The starting design is an 82-residue helical minibinder modelled against a Bacillales protein containing an Activator of Hsp90 ATPase homologue 1/2-like C-terminal domain.

Target: MEVPRQGLLPDIRMMQVVDFPIQKVWEAIATSEGIAAWFMLNDFKPALGHMFFVDASPIGLIPCKVTLIDPPNRLSYEWGKDWLLTFELRDLDGQTELTVVHSGWDVNKVAESGRTHTVAHEKLSLAWTVLINRLVRRAIKK

Starting design: MSRRERRRYEREFRRFMREVERRFRRRARERGFSPEEEERTWREVVRFYMPGGEPDFFFMLLFSDPESIEVFIQAQLERARQ

Structure prediction before any mutation:
């Protein structure tokens, strides 16, 4: 339909059906303990507008802000200066469809790591596969 | 970090890297990669994730969670065949 836009980095979108009830998956993404188990140490609270930090060592502490929260279906928060993380959950008869969207990519920007968005995008496209696997193993199953 | 602690960390990280490489090459052979494809792809992984010889953030995640190595390897091999 559209001509691919030169110099743009598309949102990273990962979807996985997990064999756990939606409330278990929600606890993994929307509590400080859950997020710490698969992602980063943090002082998250599930409240719209809440500002918190994640420890992205060796990069450092990254400021975040909850921009949307609709339990148990949707959570979004800003991650650093440029990125937005969005988690969407849909109940599938006792299983959960988890969708993660990492947005805010711009070929002209440099991430907090010091890498260009282009380099970071390639790495994070792969990293989300690993992180979702960790989420299931560390935050839901255990 | 003391000099001794740094040397221990470096030894542990090199051991980790050898394990990742060993698993990567085994999986590449299982997928039918030629020796040239296998070597090229591995060099690209090292160059991309260890620029300047230092592990990036993502390799540090793998180092802390060995169960993720297999997921990482399969994703790398999938990408290489695109």

All structures here are models, and each verdict on whether a change helps, harms or preserves binding comes from computation, not experiment.

The binder lies mainly along a helical stretch of the target from V119 to R137; residues numbered above 100 are always the target's. At one end, the binder's F48 rests against V119, E122 and K123, while its D56 pairs with K123 and its R79 with E122. In the middle, the binder's F58, L61 and V71 cover a largely nonpolar face including A127, V130 and L131. At the other end, its D65, E67 and S68 engage the arginines around R134 and R137. Off to the side, the binder's F57 reaches the target's M40 and A56.

## Variant 1: positions 57 and 65

F57->H with D65->Q is predicted to be severely damaging. The model cannot place this variant reliably, so only the old contacts offer clues. Histidine is more polar than the ring that lay against the target's M40 and A56, and glutamine lacks the charge that paired with R134 and R137. Either loss could matter. The starting design remains the running best.

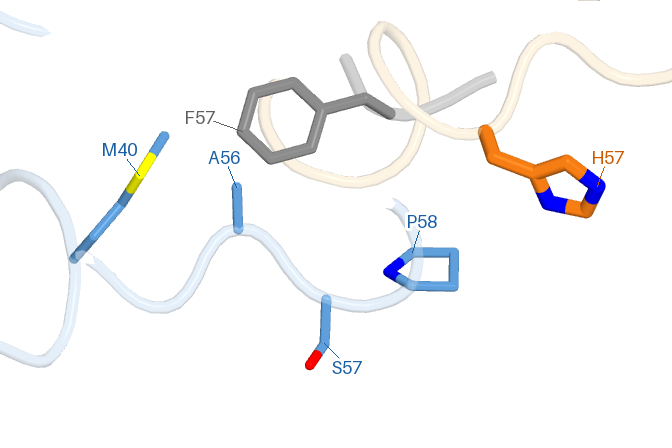
F57->H near the target's M40, A56, S57 and P58, with the old side chain gray, the new one orange and target residues blue. Dashes in these pictures mark polar contacts in a single prediction; the text counts only contacts that most of the models share.

## Variant 2: positions 64 and 65

With S64->A and D65->N, the design is far less likely to bind, by the model. Again no dependable arrangement emerges. The binder's S64 only grazed R134 and R138, whereas D65 formed salt bridges. Asparagine keeps aspartate's shape without its charge, which makes it the likelier cause, and the pair is dropped.

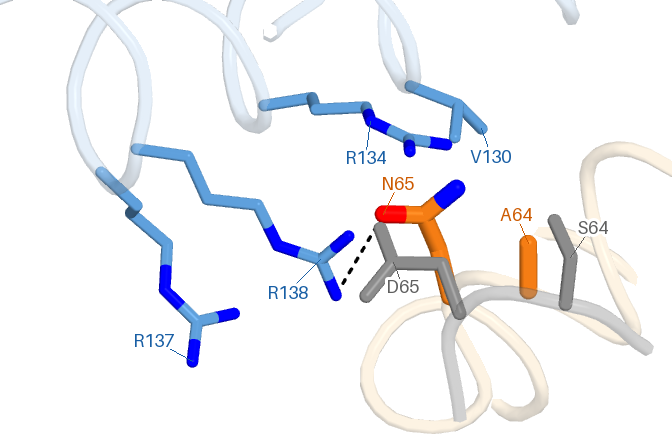
D65->N and S64->A beside the target's V130, R134, R137 and R138.

## Variant 3: positions 67 and 68

The predicted effect of E67->D and S68->P is strongly negative. Both original residues bonded to R137 from the binder's fourth helix. Aspartate has a shorter reach than glutamate, and proline removes serine's hydroxyl while constraining the backbone. These explanations are tentative, because the modelled complex is too uncertain to read. Neither change is kept.

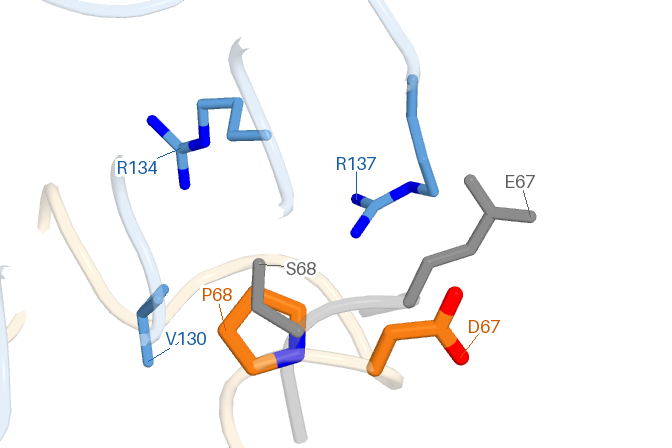
S68->P and E67->D with the target's V130, R134 and R137.

## Variant 4: positions 48 and 57

F48->Y with F57->Y gives a far better predicted binder, which becomes the running best. The binder's Y48 keeps the backbone hydrogen bond to K123, adds a side-chain bond to that residue's backbone, and trades V119 and E122 for L126.

The binder also settles differently. Its Y57 and Y9 meet the target's P58, whose ring is a good partner for aromatic side chains. Its F58 leaves A127 for the target's M40 and A56, and its D65 loses the bridge to R137. The gain may come from this rearrangement, and neither tyrosine can be credited alone.

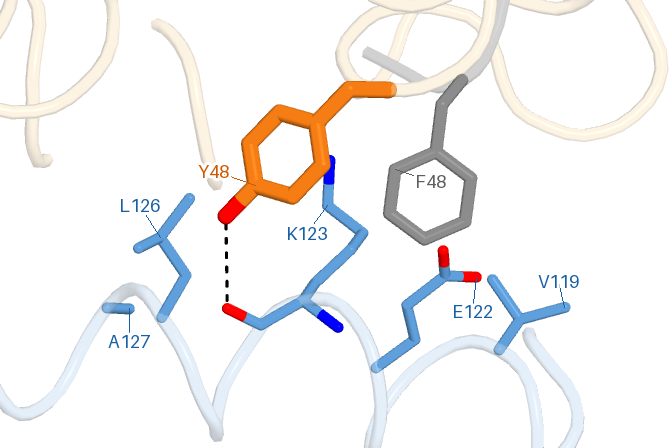
F48->Y among the target's V119, E122, K123, L126 and A127.

## Variant 5: positions 57 and 63

Y57->W and F63->N together are predicted to be highly deleterious. The binder's F63 lay across A127, V130, L131 and R134, a mostly nonpolar surface poorly suited to a small amide. Tryptophan may also be too bulky beside the target's P58. No trustworthy complex is available to separate these possibilities, and variant 4 stands.

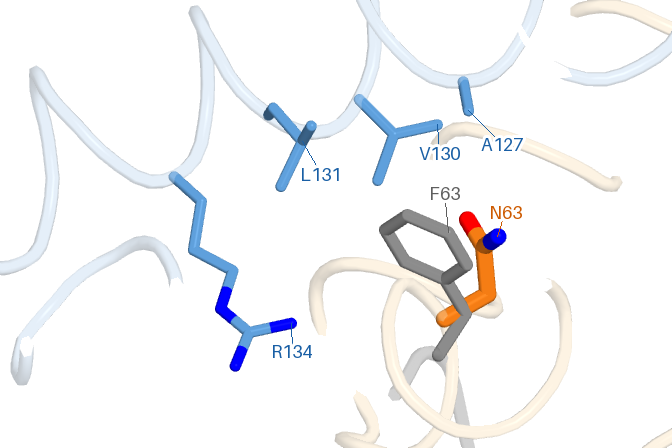
F63->N facing the target's A127, V130, L131 and R134.

## Variant 6: positions 64 and 68

S64->A with S68->D is predicted to be beneficial, and both carry forward. The binder's position 64 has no lasting contact before or after. At 68, serine's hydrogen bond to R134 gives way to salt bridges with R134, R137 and R138, plus contact with V130. A carboxylate amid these arginines is the probable source of the gain, even though the binder's D65 gives up R134. Elsewhere, the binder's R47 pairs with E122 and its Q76 meets L126.

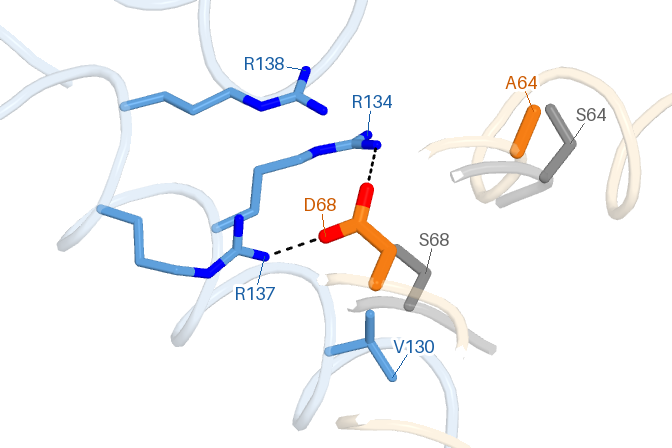
S68->D and S64->A near the target's V130, R134, R137 and R138.

## Variant 7: positions 57 and 60

Y57->F with M60->F makes a poorer predicted binder than variant 6 and is set aside. Phenylalanine at 57 still meets the target's P58, and the binder's position 60 stays off the interface. However, the binder's Y9 loses the target's P58, and its L61 slides from the target's S57 to P58. The tyrosine hydroxyl may help organize this corner, or the larger residue at 60 may disturb it.

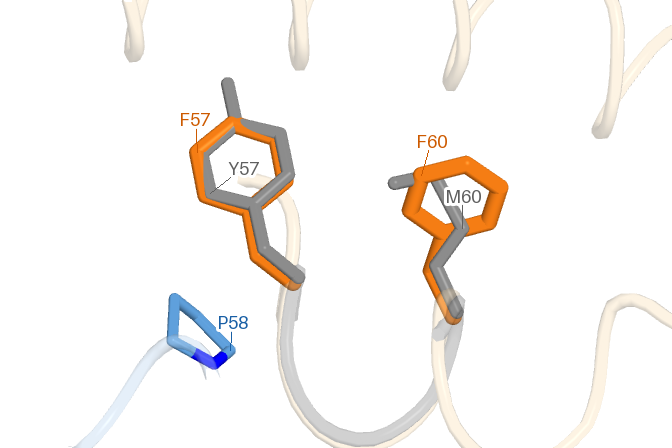
Y57->F and M60->F with the target's P58.

## Variant 8: positions 31 and 48

R31->E with Y48->F is predicted to be advantageous and becomes the running best. The restored F48 keeps the backbone bond to K123 and lies against both K123 and L126, suggesting that the hydroxyl is dispensable. The binder's F59 gains A127, though its D68 leaves V130 and its E44 comes near the similarly charged E122. Position 31, in the first helix, makes no regular contact with the target, so any contribution is presumably indirect. The contacts only partly explain the gain.

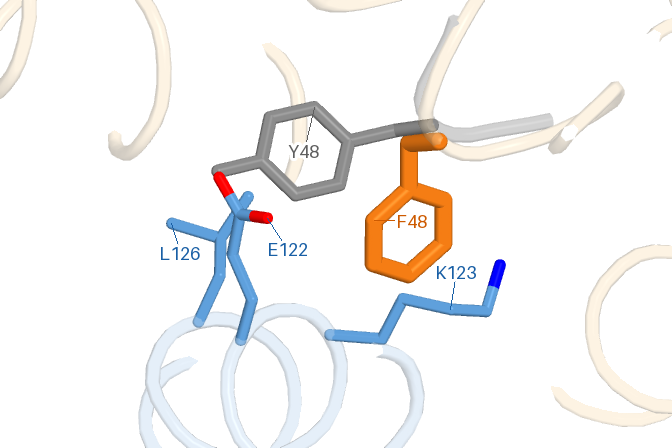
Y48->F beside the target's E122, K123 and L126.

## Variant 9: positions 58 and 75

The predicted effect of F58->M and A75->V is negative, so variant 8 stays. The binder's F58 spanned the target's M40, A56 and I59, while methionine reaches only I59. A flexible chain probably fills this site less well than a broad ring. Position 75 only brushes L126 and T129 either way, but the binder's neighbouring F72 and Q76 lose L126, so valine may share the blame.

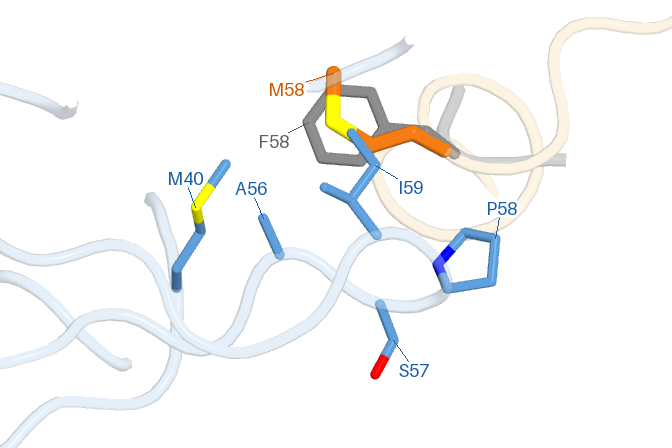
F58->M near the target's M40, A56, S57, P58 and I59.

## Variant 10: positions 67 and 76

E67->Y with Q76->V is predicted to be neutral, leaving the running best in place. Tyrosine lies against R137 where glutamate formed a salt bridge, and the binder's D65 picks up a bridge to that arginine, perhaps compensating. Valine touches L126 as glutamine did. Both positions seem to allow some latitude.

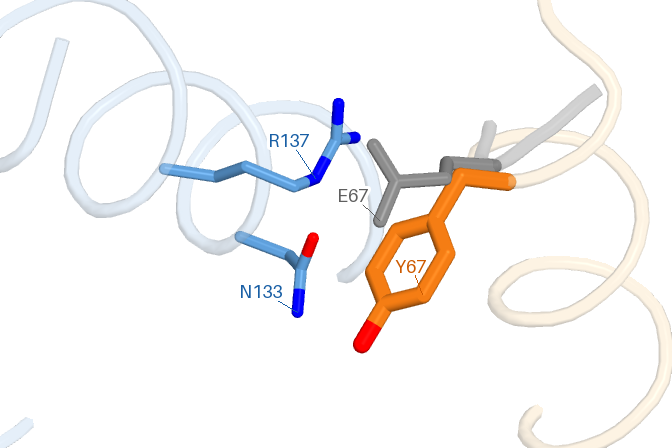
E67->Y next to the target's N133 and R137.

## Variant 11: positions 48 and 54

With F48->Y and E54->D, the design is less likely to bind, by the model, and neither is adopted. Tyrosine again bonds to the K123 backbone, but the binder's D68 loses its bridge to R138. The loop residue at 54 only skims R115 in either form. Alongside variant 8, this suggests that the extra hydrogen bond offers little, and that position 57 may have mattered more in variant 4.

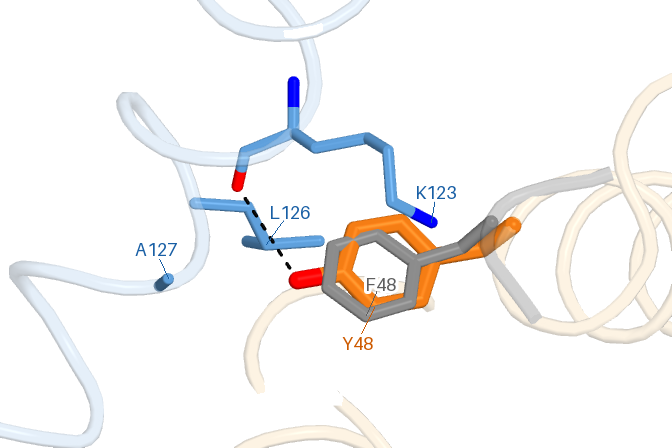
F48->Y against the target's K123, L126 and A127.

## Variant 12: positions 62 and 68

L62->P with D68->S is predicted to be very damaging and is discarded. Serine holds only a hydrogen bond to R137 where aspartate bridged R134, R137 and R138. The binder's D65 takes up R134 and R137, apparently without making good the loss, and its F72 leaves V130. Proline preserves the backbone bond from 62 to R134 but could strain the third helix, so the drop cannot be assigned to the lost charge alone.

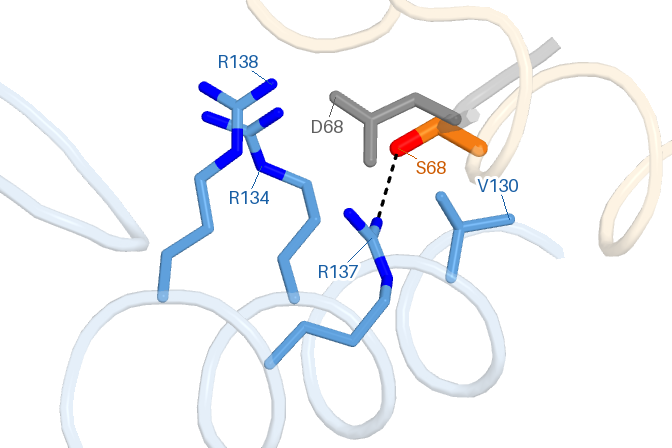
D68->S with the target's V130, R134, R137 and R138.

## Variant 13: positions 47 and 63

R47->N and F63->N yield a poorer predicted binder, and variant 8 holds. In this background the binder's position 47 has no persistent contact. At 63, asparagine just reaches V130, where phenylalanine covered A127, V130 and L131. The binder's L62 moves onto L131, but the lost nonpolar cover remains the likely cost, consistent with variant 5.

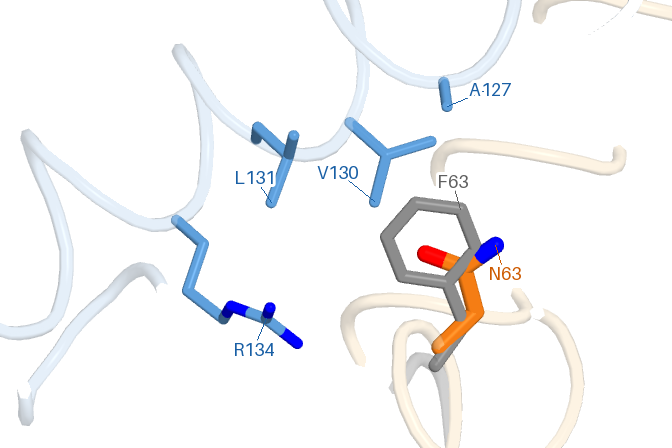
F63->N opposite the target's A127, V130, L131 and R134.

## Variant 14: positions 71 and 76

V71->A with Q76->E is predicted to be deleterious and is not retained. The binder's V71 fitted against V130 and N133, which alanine hardly reaches. Glutamate at 76 keeps the contact with L126 but puts a charge beside a nonpolar side chain. Either could weaken the seating of the fourth helix.

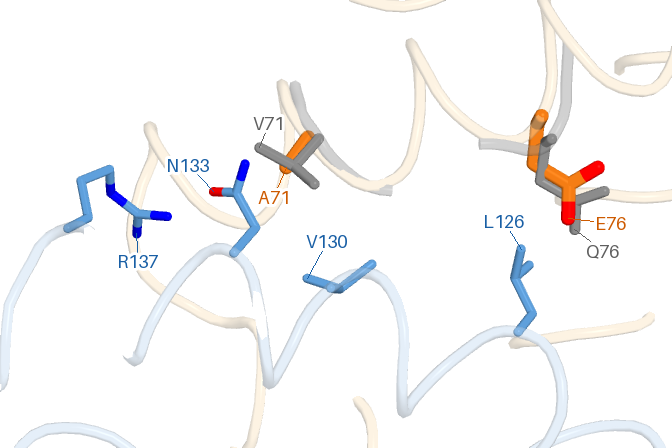
V71->A and Q76->E along the target's L126, V130, N133 and R137.

## Variant 15: positions 54 and 71

For E54->D with V71->H, the predicted effect is negative, and the running best is unchanged. Histidine keeps V130 and N133 and adds a hydrogen bond to N133, while position 54 remains marginal at R115. The contacts do not explain the decline. Partly burying a polar ring may be costly, or the shorter acid may suit the binder's loop less well.

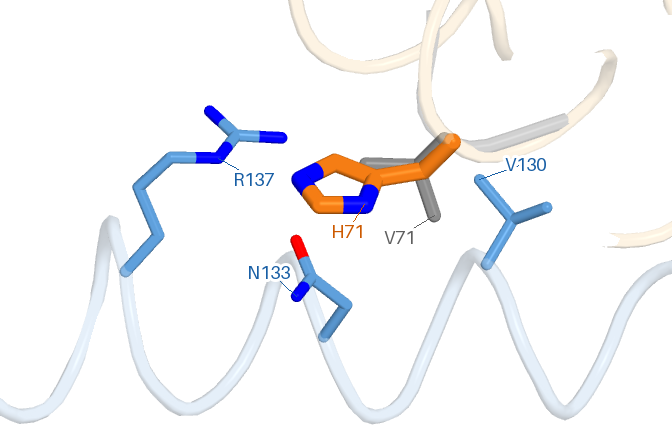
V71->H by the target's V130, N133 and R137.

## Variant 16: positions 57 and 58

Y57->M with F58->V gives a much poorer predicted binder and is rejected. Methionine still touches the target's P58, but valine gives up the target's M40 and A56, reaching only P58 and I59. The binder's Y9 and L61 also lose the target's P58 and S57, respectively. Removing both rings appears to loosen this whole corner.

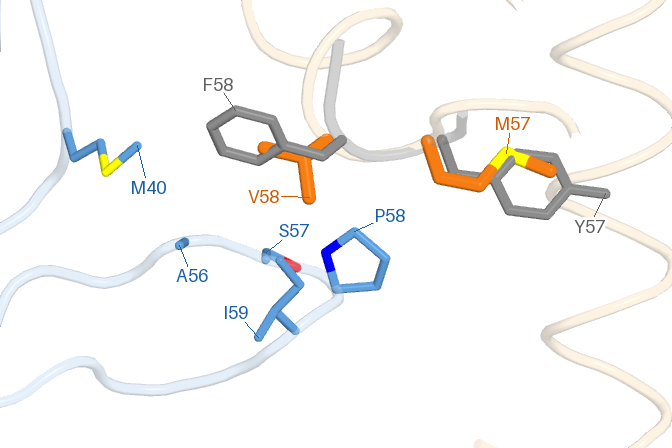
F58->V and Y57->M near the target's M40, A56, S57, P58 and I59.

## Variant 17: positions 54 and 58

E54->D with F58->W is less likely to bind, by the model, and is not taken forward. Tryptophan keeps the target's M40, A56 and I59 and extends to its W79, while aspartate gains a backbone hydrogen bond with R115. The binder's L61 loses the target's S57, which could reflect crowding, but the contacts give no clear cause. E54->D also appears in variants 11 and 15, so it may contribute to each of these declines.

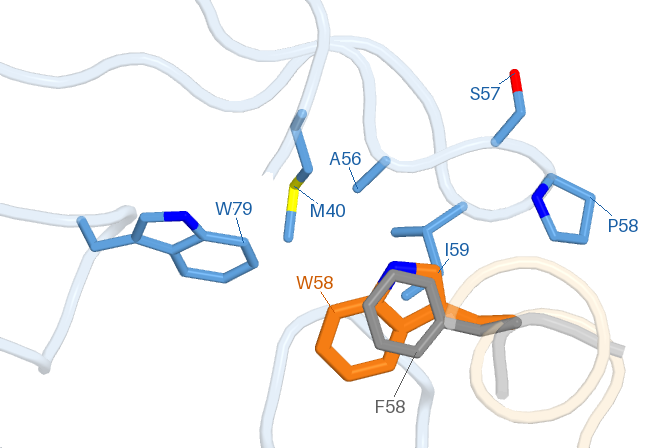
F58->W among the target's M40, A56, S57, P58, I59 and W79.

## The resulting design

The best design overall is variant 8, which carries R31->E, F57->Y, S64->A and S68->D, with position 48 back at phenylalanine. It is a far better predicted binder than the start, and its interface is modelled with confidence.

Final design: MSRRERRRYEREFRRFMREVERRFRRRAREEGFSPEEEERTWREVVRFYMPGGEPDYFFMLLFADPEDIEVFIQAQLERARQ

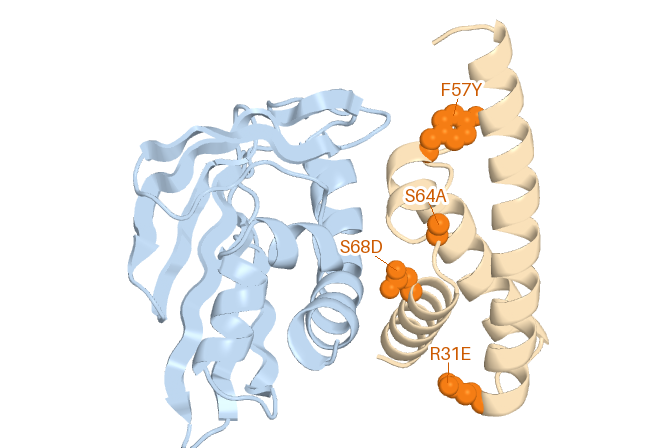
The whole final complex, with the target pale blue, the binder pale orange and side chains that differ from the start as orange spheres.

## What this target wants

Changes were always tested in pairs, so the preferences at single positions are inferences.

The predictions favor negative charge facing the target's R134, R137 and R138, above all aspartate at binder position 68, supported by D65. The binder's D56 and R79 supply complementary charges for K123 and E122.

Along the target's helical face, they favor nonpolar cover: the binder's F48 at K123 and L126, F59 and F63 around A127, F72 at L126 and V130, and a compact V71 at V130 and N133. At the neighbouring patch they favor aromatic rings, with the binder's Y57 on the target's P58 and its F58 across the target's M40, A56 and I59. Binder positions 67 and 76 look more forgiving, accepting tyrosine and valine together.

The predictions argue against removing the charge at binder positions 65 or 68, putting a small polar residue at 63, replacing the rings at 57 and 58 with aliphatic chains or tryptophan, and introducing proline at 62 or 68. Shortening E54 also deserves caution. An added hydrogen bond or a larger contact surface does not by itself ensure a better predicted binder.